# Fitting a minibinder to a 3-hydroxyacyl-CoA dehydrogenase domain protein

The site posed a problem of mixed chemistry: its largely helical surface set isoleucine, methionine and alanine side chains among glutamates and an arginine. A binder had to cover the nonpolar groups without cutting the charged ones off from water or a polar partner. The target was a 3-hydroxyacyl-CoA dehydrogenase C-terminal domain-containing protein from Bacteroidota, possibly a single domain of it, and the binder was 81 residues long.

Target sequence: MKIVVLADEVSFDTIRQLDTEAAWVRITDEKEFALHADADAWFDLSENAMSNNHPAAAIPLFIHAVTDVLPSNKKAIRINAWKGFLENESWEVAGELNDLEKAILSHLNKNTIICANEPGFISARIIAMIINEAYYAKGENVSTEAEIDTAMKLGTNYPYGPFEWAQKIGVQNIYALLKKLSLQDSRYNPAPLLIKTAAA

Starting binder sequence: MMTREELFQRMSKLFPDASEESIEEFAKIAAKKGISEKAFERAQQKLKEKFFPNEEIEDFALALLLLIRFFLELLRESKKE

Backbone model:
Amino acid sequence: MKIVVLADEVSFDTIRQLDTEAAWVRITDEKEFALHADADAWFDLSENAMSNNHPAAAIPLFIHAVTDVLPSNKKAIRINAWKGFLENESWEVAGELNDLEKAILSHLNKNTIICANEPGFISARIIAMIINEAYYAKGENVSTEAEIDTAMKLGTNYPYGPFEWAQKIGVQNIYALLKKLSLQDSRYNPAPLLIKTAAA
Amino acid sequence: MMTREELFQRMSKLFPDASEESIEEFAKIAAKKGISEKAFERAQQKLKEKFFPNEEIEDFALALLLLIRFFLELLRESKKE
């Protein structure tokens, strides 16, 4: 199986561990996908994957897109490739999953959770809301990062507190998701300190 | 000021689906910060007014989010005093 991945070195090294016997090819420009029309799958894990131009082909296309949703004219499967999420036993996916895409995900040993084509899947929305509440508390000077992260890690199955999650995922990614969701629901309004931190 | 035990018992009743370990840690922090019964009652009332959208969320993940929101509201109400 040949799998072509547009990614930085860290993301590439992470995803290729899912199948050490597959032929993994790293590319750095979306135009290079056309050189690999013999691949069994294409992954675009770049920060702007939804806006990249992907050549028309009968090859399963998986794109990293948590905030951005598929337009009606784009045939791809959205996945969450935020730091720490590719390693999950289950992947949340959105898009039209046919037999080819299912075969690729099964080969990578992933359970799939089928989500609607909406911002934030399921788990990304939850994590973003938790991080947002933590930023409200810190910005209002009613609690500290250490107290909040400690409370979240104690007595739960979560390996990280909200500020540790924000560092791993990137505050700008959390802000982008909350901003998109807040257009239709003000309960997602980003905390003032989160906005300030994302603009730094 | 409410004791850690009082806070734990009251919060366990409000969030039966949250883990006891999480409730205990938040209760310890809240007791250290000093939460009056009046601040607790005001936070409890405001919890009813703060819903997030209906979503398919795992029960314990929703419970944790609601516990965090309540904990932060306890601190906000205590700060007004």

All structures were predicted, and every outcome came from a computed score of the interface, with no experimental check. Each design was built on and compared with the parent sequence, meaning the best one found up to that point.

## 1. E56P

Binder Glu56, in the loop before helix 4, only grazed target Ile122 and was mutated to proline. The score was essentially unchanged, and the parent sequence was kept. Pro56 had no consistent partner, and the backbone hydrogen bonds from binder Phe51 and Phe52 to target Arg187 disappeared, while binder Lys79 reached target Val142. Those bonds may have contributed little, or the new contact may have offset them.

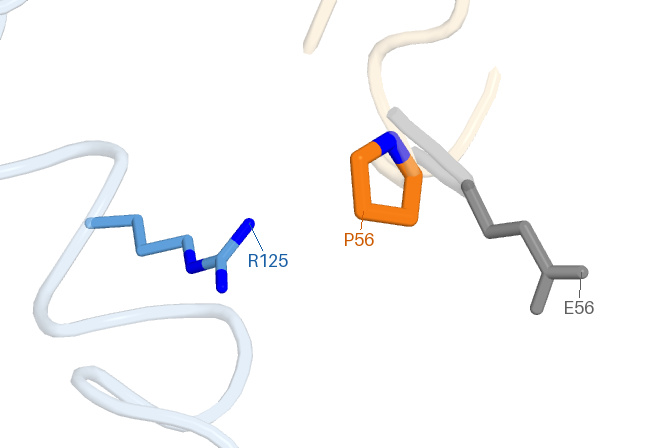
E56P near target Arg125, with the old binder overlaid on the new pose, the old side chain gray, the new one orange and the target residue blue. Only one of the repeated predictions is pictured each time, with dashes for its possible hydrogen bonds; the text counts only contacts that most of the models share.

## 2. F51L

Leucine replaced binder Phe51, which lay against target Arg187 from helix 3 and hydrogen-bonded to it through the backbone. This design scored level with the parent sequence and was not adopted. Leu51 kept the hydrogen bond but not the packing, and several other contacts lapsed as binder Lys79 again met target Val142. The aromatic ring seemed dispensable.

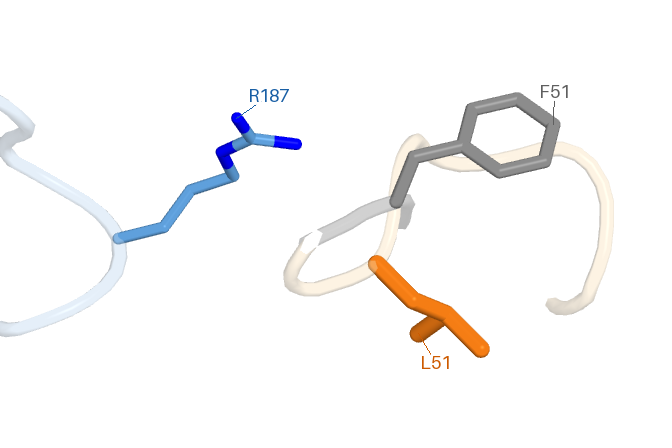
F51L beside target Arg187.

## 3. L65H

In helix 4, binder Leu65 rested on target Met129 and Ile130. With histidine there, the modelled interaction got weaker, so leucine stayed. The variant could not be placed reliably on the target, leaving its contacts unknown. A polar imidazole was probably a poor match for these nonpolar side chains, which offer little to replace its hydrogen bonds with water.

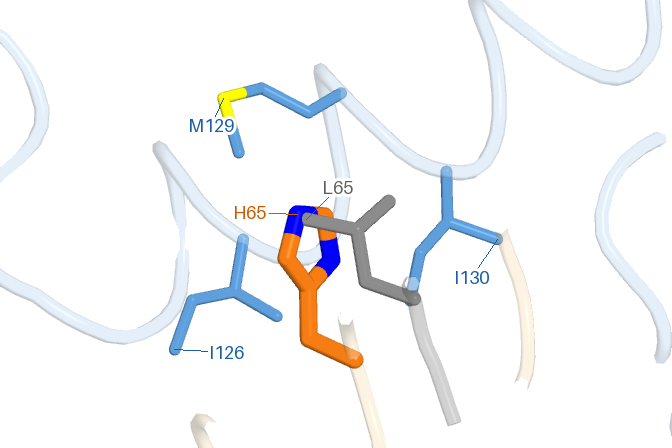
L65H with target Ile126, Met129 and Ile130.

## 4. K33L

Binder Lys33, on helix 2, formed a salt bridge with target Glu147 and was changed to leucine. The result was inferior by the score and was set aside. No dependable binding geometry emerged. Leucine cannot pair with a carboxylate, so loss of the salt bridge was the likely cost.

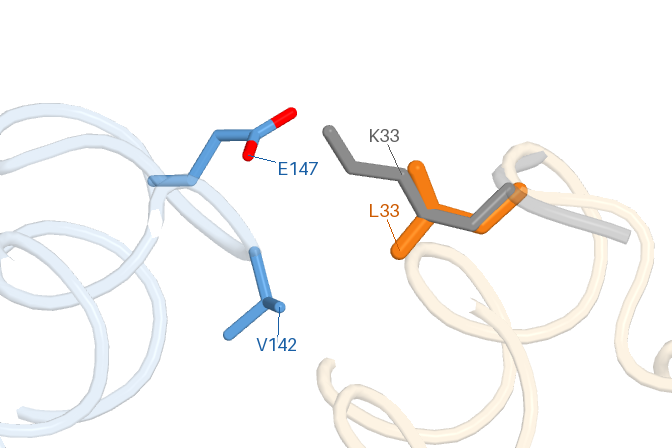
K33L overlaid on the earlier pose, with target Val142 and Glu147.

## 5. P53F

Phenylalanine took the place of binder Pro53, a loop residue touching target Arg187 and Tyr188. The modelled interaction held steady, and the parent sequence stood. Phe53 found no lasting contact and binder Phe51 lost its hydrogen bond to target Arg187, while binder Lys79 gained target Val142. This stretch of loop appeared to carry little of the interface.

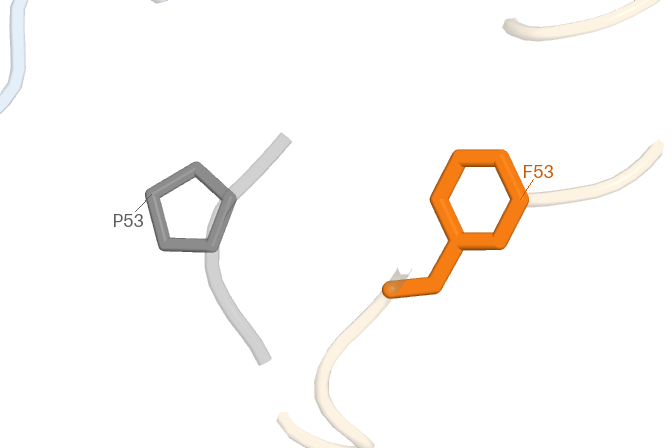
P53F with the old binder overlaid on the new pose and no target residue near enough to draw.

## 6. F51I

Binder Phe51, with its packing and backbone hydrogen bond to target Arg187, was mutated to isoleucine. The score showed no real difference, so phenylalanine remained. Ile51 did not engage the target consistently, and binder Phe52 and Pro53 also lost contacts. Together with F51L, this suggested that position 51 was peripheral.

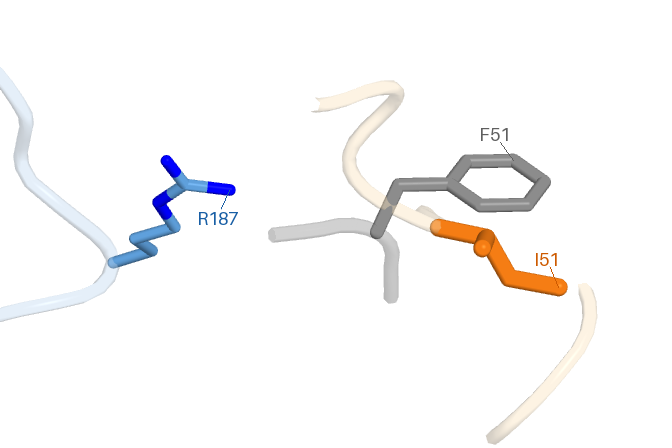
F51I near target Arg187.

## 7. K33N

Asparagine was substituted for binder Lys33, the salt-bridge partner of target Glu147. The modelled interaction weakened and lysine was retained. The predicted placement was too uncertain to read contacts from. Since both a nonpolar and a neutral polar replacement had fallen short, the position probably needed lysine's charge, its reach, or both.

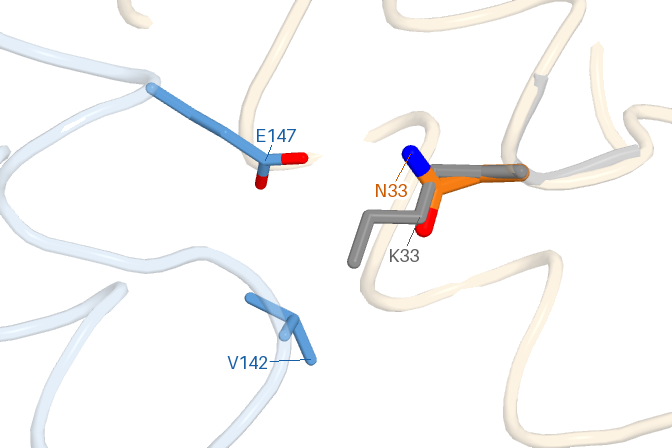
K33N overlaid on the earlier pose, alongside target Val142 and Glu147.

## 8. R69N

Binder Arg69, in helix 4, lay against target Glu133 and formed a salt bridge with it. Its mutation to asparagine was inferior by the score and was dropped. The model gave no trustworthy arrangement of the complex. Asparagine may have been too short to reach Glu133, and it is also a poor helix former; this design could not separate those effects from the loss of charge.

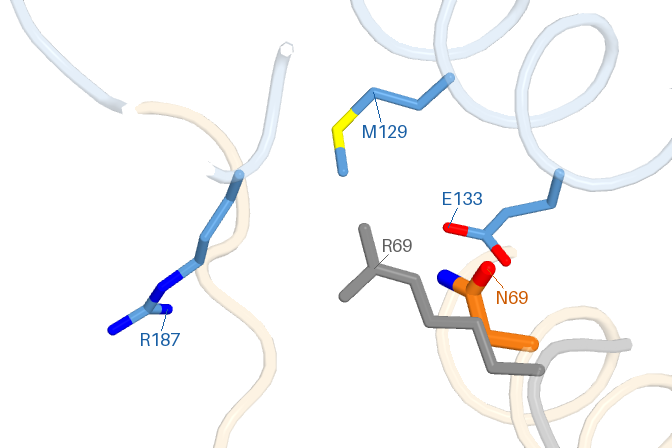
R69N with target Met129, Glu133 and Arg187.

## 9. A61Q

Binder Ala61, in the loop leading into helix 4, touched target Ile126 and was lengthened to glutamine. The modelled interaction got stronger, and A61Q entered the parent sequence. Gln61 still touched Ile126, while binder Phe52 lost its hydrogen bond to target Arg187 and binder Pro53 left target Tyr188. These contacts did not explain the gain, although a longer side chain with a polar tip might suit the border between nonpolar surface and water.

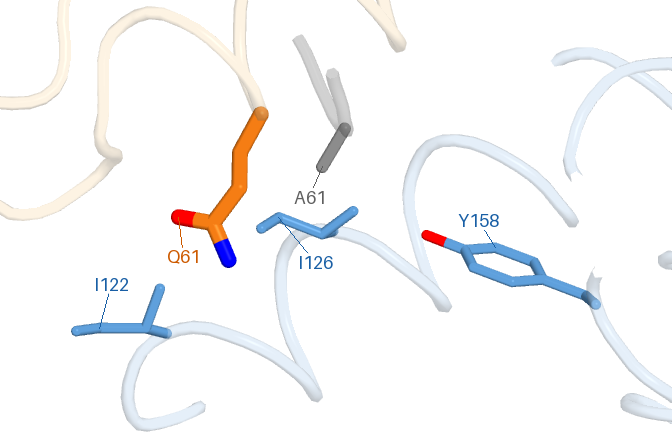
A61Q with target Ile122, Ile126 and Tyr158.

## 10. Q61L

The new binder Gln61, resting on target Ile126, was exchanged for leucine. By the score this design was inferior, and glutamine stayed. Leu61 sat against target Ser123 instead, and the binder shifted. Among other changes, its Phe26 moved from target Met152 and Gly155 to Ala151, and its Ile68 left target Thr156. A branched, nonpolar residue here may have drawn the binder into a less favorable position.

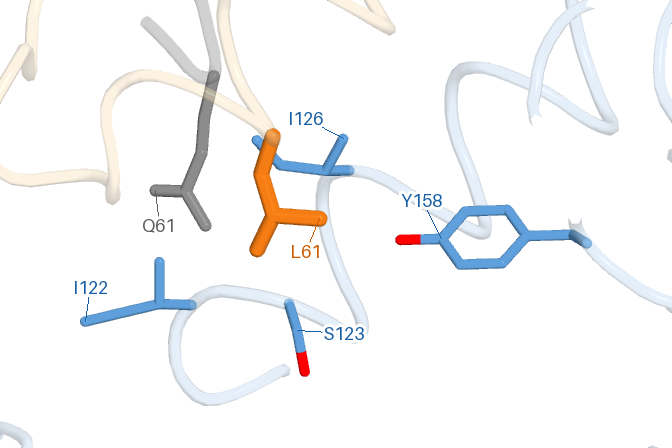
Q61L with target Ile122, Ser123, Ile126 and Tyr158.

## 11. E56D

Binder Glu56 now leaned on target Ile122, close to the like charge of target Glu118, and was shortened to aspartate. The modelled interaction was about as strong as before, and the mutation was not kept. Asp56 preserved both the packing and the nearness of the negative charges, which probably explained why so little changed.

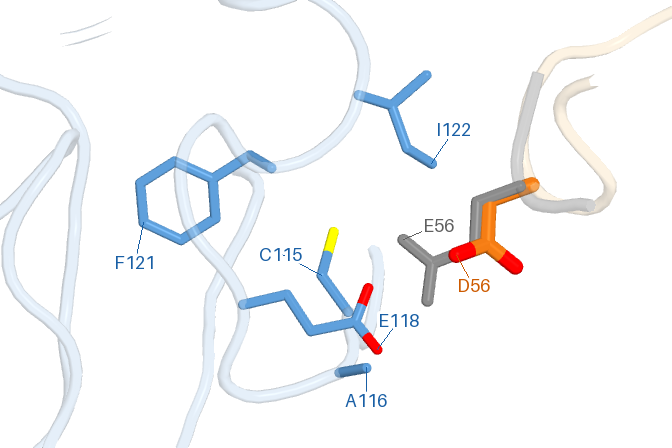
E56D with target Glu118, Phe121 and Ile122 among its neighbors.

## 12. R69Q and L72F

Two helix 4 residues changed together. Binder Arg69, salt-bridged to target Glu133, became glutamine, and binder Leu72, touching target Glu133 and Met152, became phenylalanine. The pair was superior by the score, and both mutations were carried forward.

Gln69 hydrogen-bonded to target Glu133, which also gained a salt bridge from binder Arg76. Phe72 spread across target Glu133, Ala134, Ala137, Ile148 and Met152, while binder Phe71 lost its contact with Met152. The ring plausibly filled a mostly nonpolar hollow more completely, and glutamine, one carbon longer than the asparagine tried earlier, could still reach the carboxylate. Neither mutation was tested alone, so neither could be given the credit.

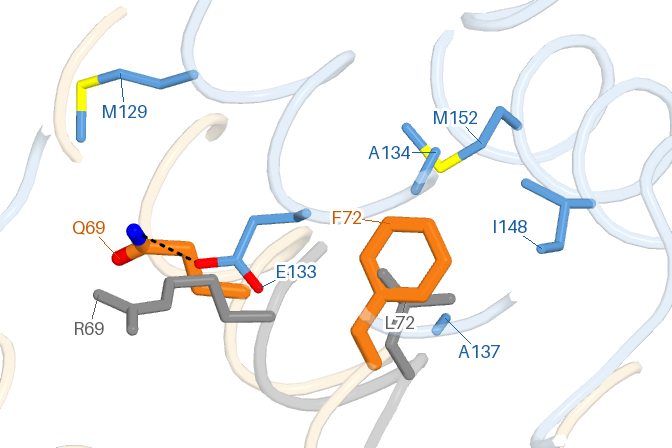
R69Q and L72F with target Met129, Glu133, Ala134, Ala137, Ile148 and Met152.

## 13. I68V

Binder Ile68, in helix 4, contacted target Ile130, Met152 and Thr156 and was trimmed to valine. This strengthened the modelled interaction, and the design became the parent sequence. Val68 kept Ile130 and Met152 but not Thr156; binder Phe26 also left Thr156, and binder Arg76 left target Val142. Lost contacts alone could not account for a gain. Possibly the smaller residue eased crowding one helical turn from binder Phe72.

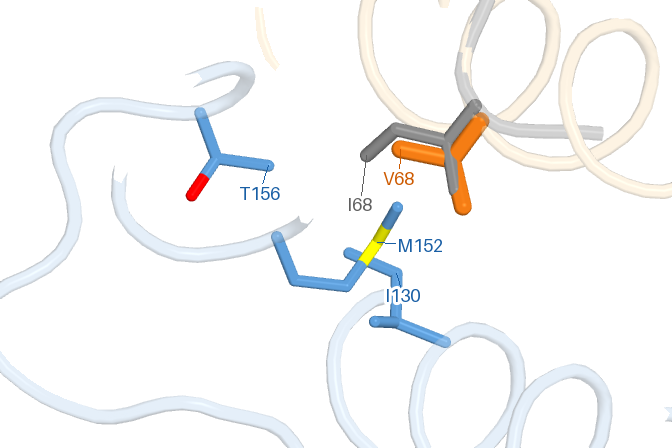
I68V facing target Ile130, Met152 and Thr156.

## 14. F71W

Tryptophan replaced binder Phe71, a helix 4 residue that by now lay on target Ala151 and Met152. The modelled interaction got weaker, so phenylalanine was kept. Trp71 touched the same residues, and binder Phe52 gained target Met129. The contacts offered no clear cause, though the bulkier indole may have fitted the available space less well.

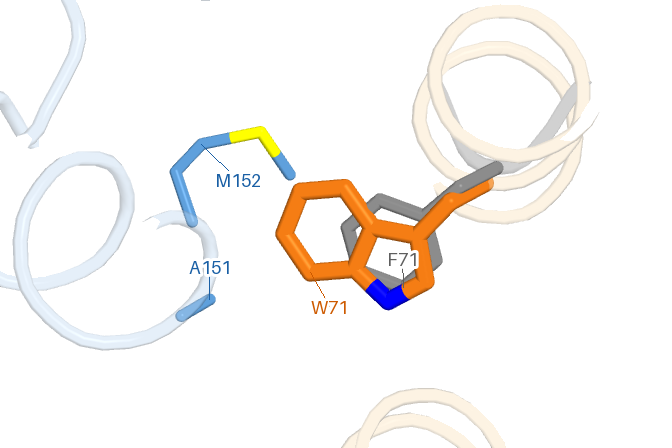
F71W against target Ala151 and Met152.

## 15. L62D

Binder Leu62, in the loop before helix 4, made only glancing contact with target Ile126 and was mutated to aspartate. The design proved superior by the score and was adopted. Asp62 settled against Ile126, and binder Arg76 regained target Val142. No new salt bridge appeared, so the reason was uncertain. Aspartate often stabilizes the start of a helix, and its charge may have suited nearby target Arg125.

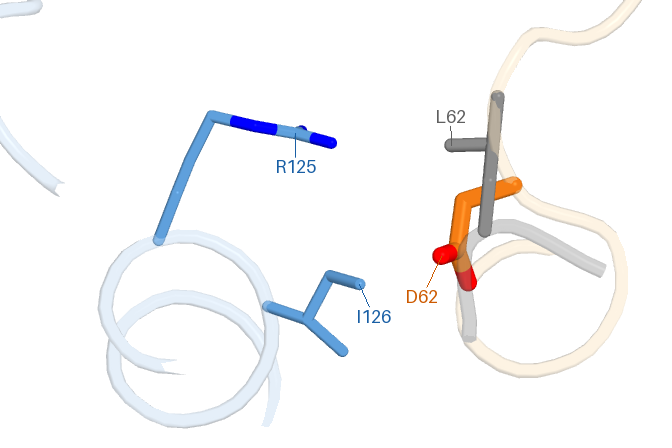
L62D near target Arg125 and Ile126.

## 16. Q61E

Binder Gln61, which no longer held a persistent target contact, was changed to glutamate. The score stayed about level, leaving the parent sequence as it was. Glu61 formed salt bridges with target Arg125 and Arg187, while binder Arg76 lost target Val142. The cost of stripping water from the charges may have cancelled the benefit of pairing them.

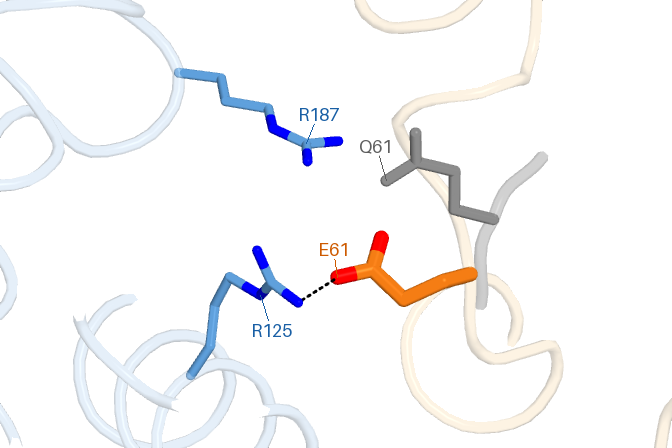
Q61E with target Arg125 and Arg187.

## The resulting design and the target's preferences

The best design carried A61Q, L62D, I68V, R69Q and L72F. It was far superior to the starting binder by the score, and its interface was predicted with confidence.

Final binder sequence: MMTREELFQRMSKLFPDASEESIEEFAKIAAKKGISEKAFERAQQKLKEKFFPNEEIEDFQDALLLLVQFFFELLRESKKE

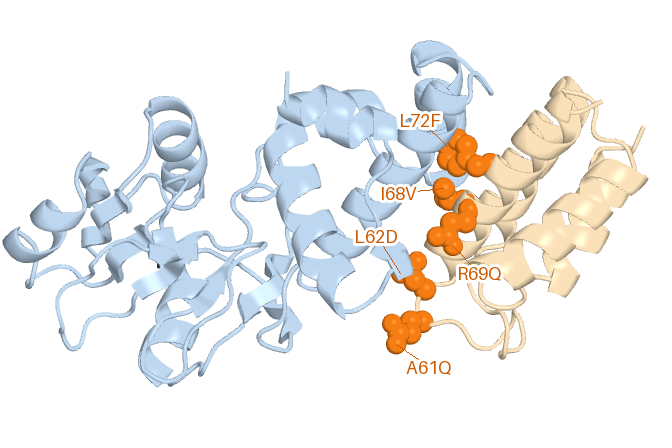
The final complex, with the target pale blue, the binder pale orange and the side chains that differ from the start as orange spheres.

The predictions favored an interface carried by binder helix 4, with nonpolar side chains of well-matched size: Leu65 on target Met129, Val68 on Ile130 and Met152, and Phe71 on Ala151 and Met152. They also favored binder Gln69 and Phe72 as a pair, the amide bonding to target Glu133 and the ring reaching Ala134, Ala137, Ile148 and Met152. Binder Arg76, never itself mutated, paired with target Glu133 and Glu140.

On binder helix 2, the preference was for a long, positive Lys33 opposite target Glu147, with the untested Phe26 and Ile29 adding nonpolar contact. In the loop, the model favored polar residues, glutamine or glutamate at 61 and aspartate at 62, and was indifferent to the mutations tried at 51, 53 and 56. The binder changes it argued against were histidine at 65, leucine or asparagine at 33, the short asparagine at 69, leucine at 61 and the larger tryptophan at 71.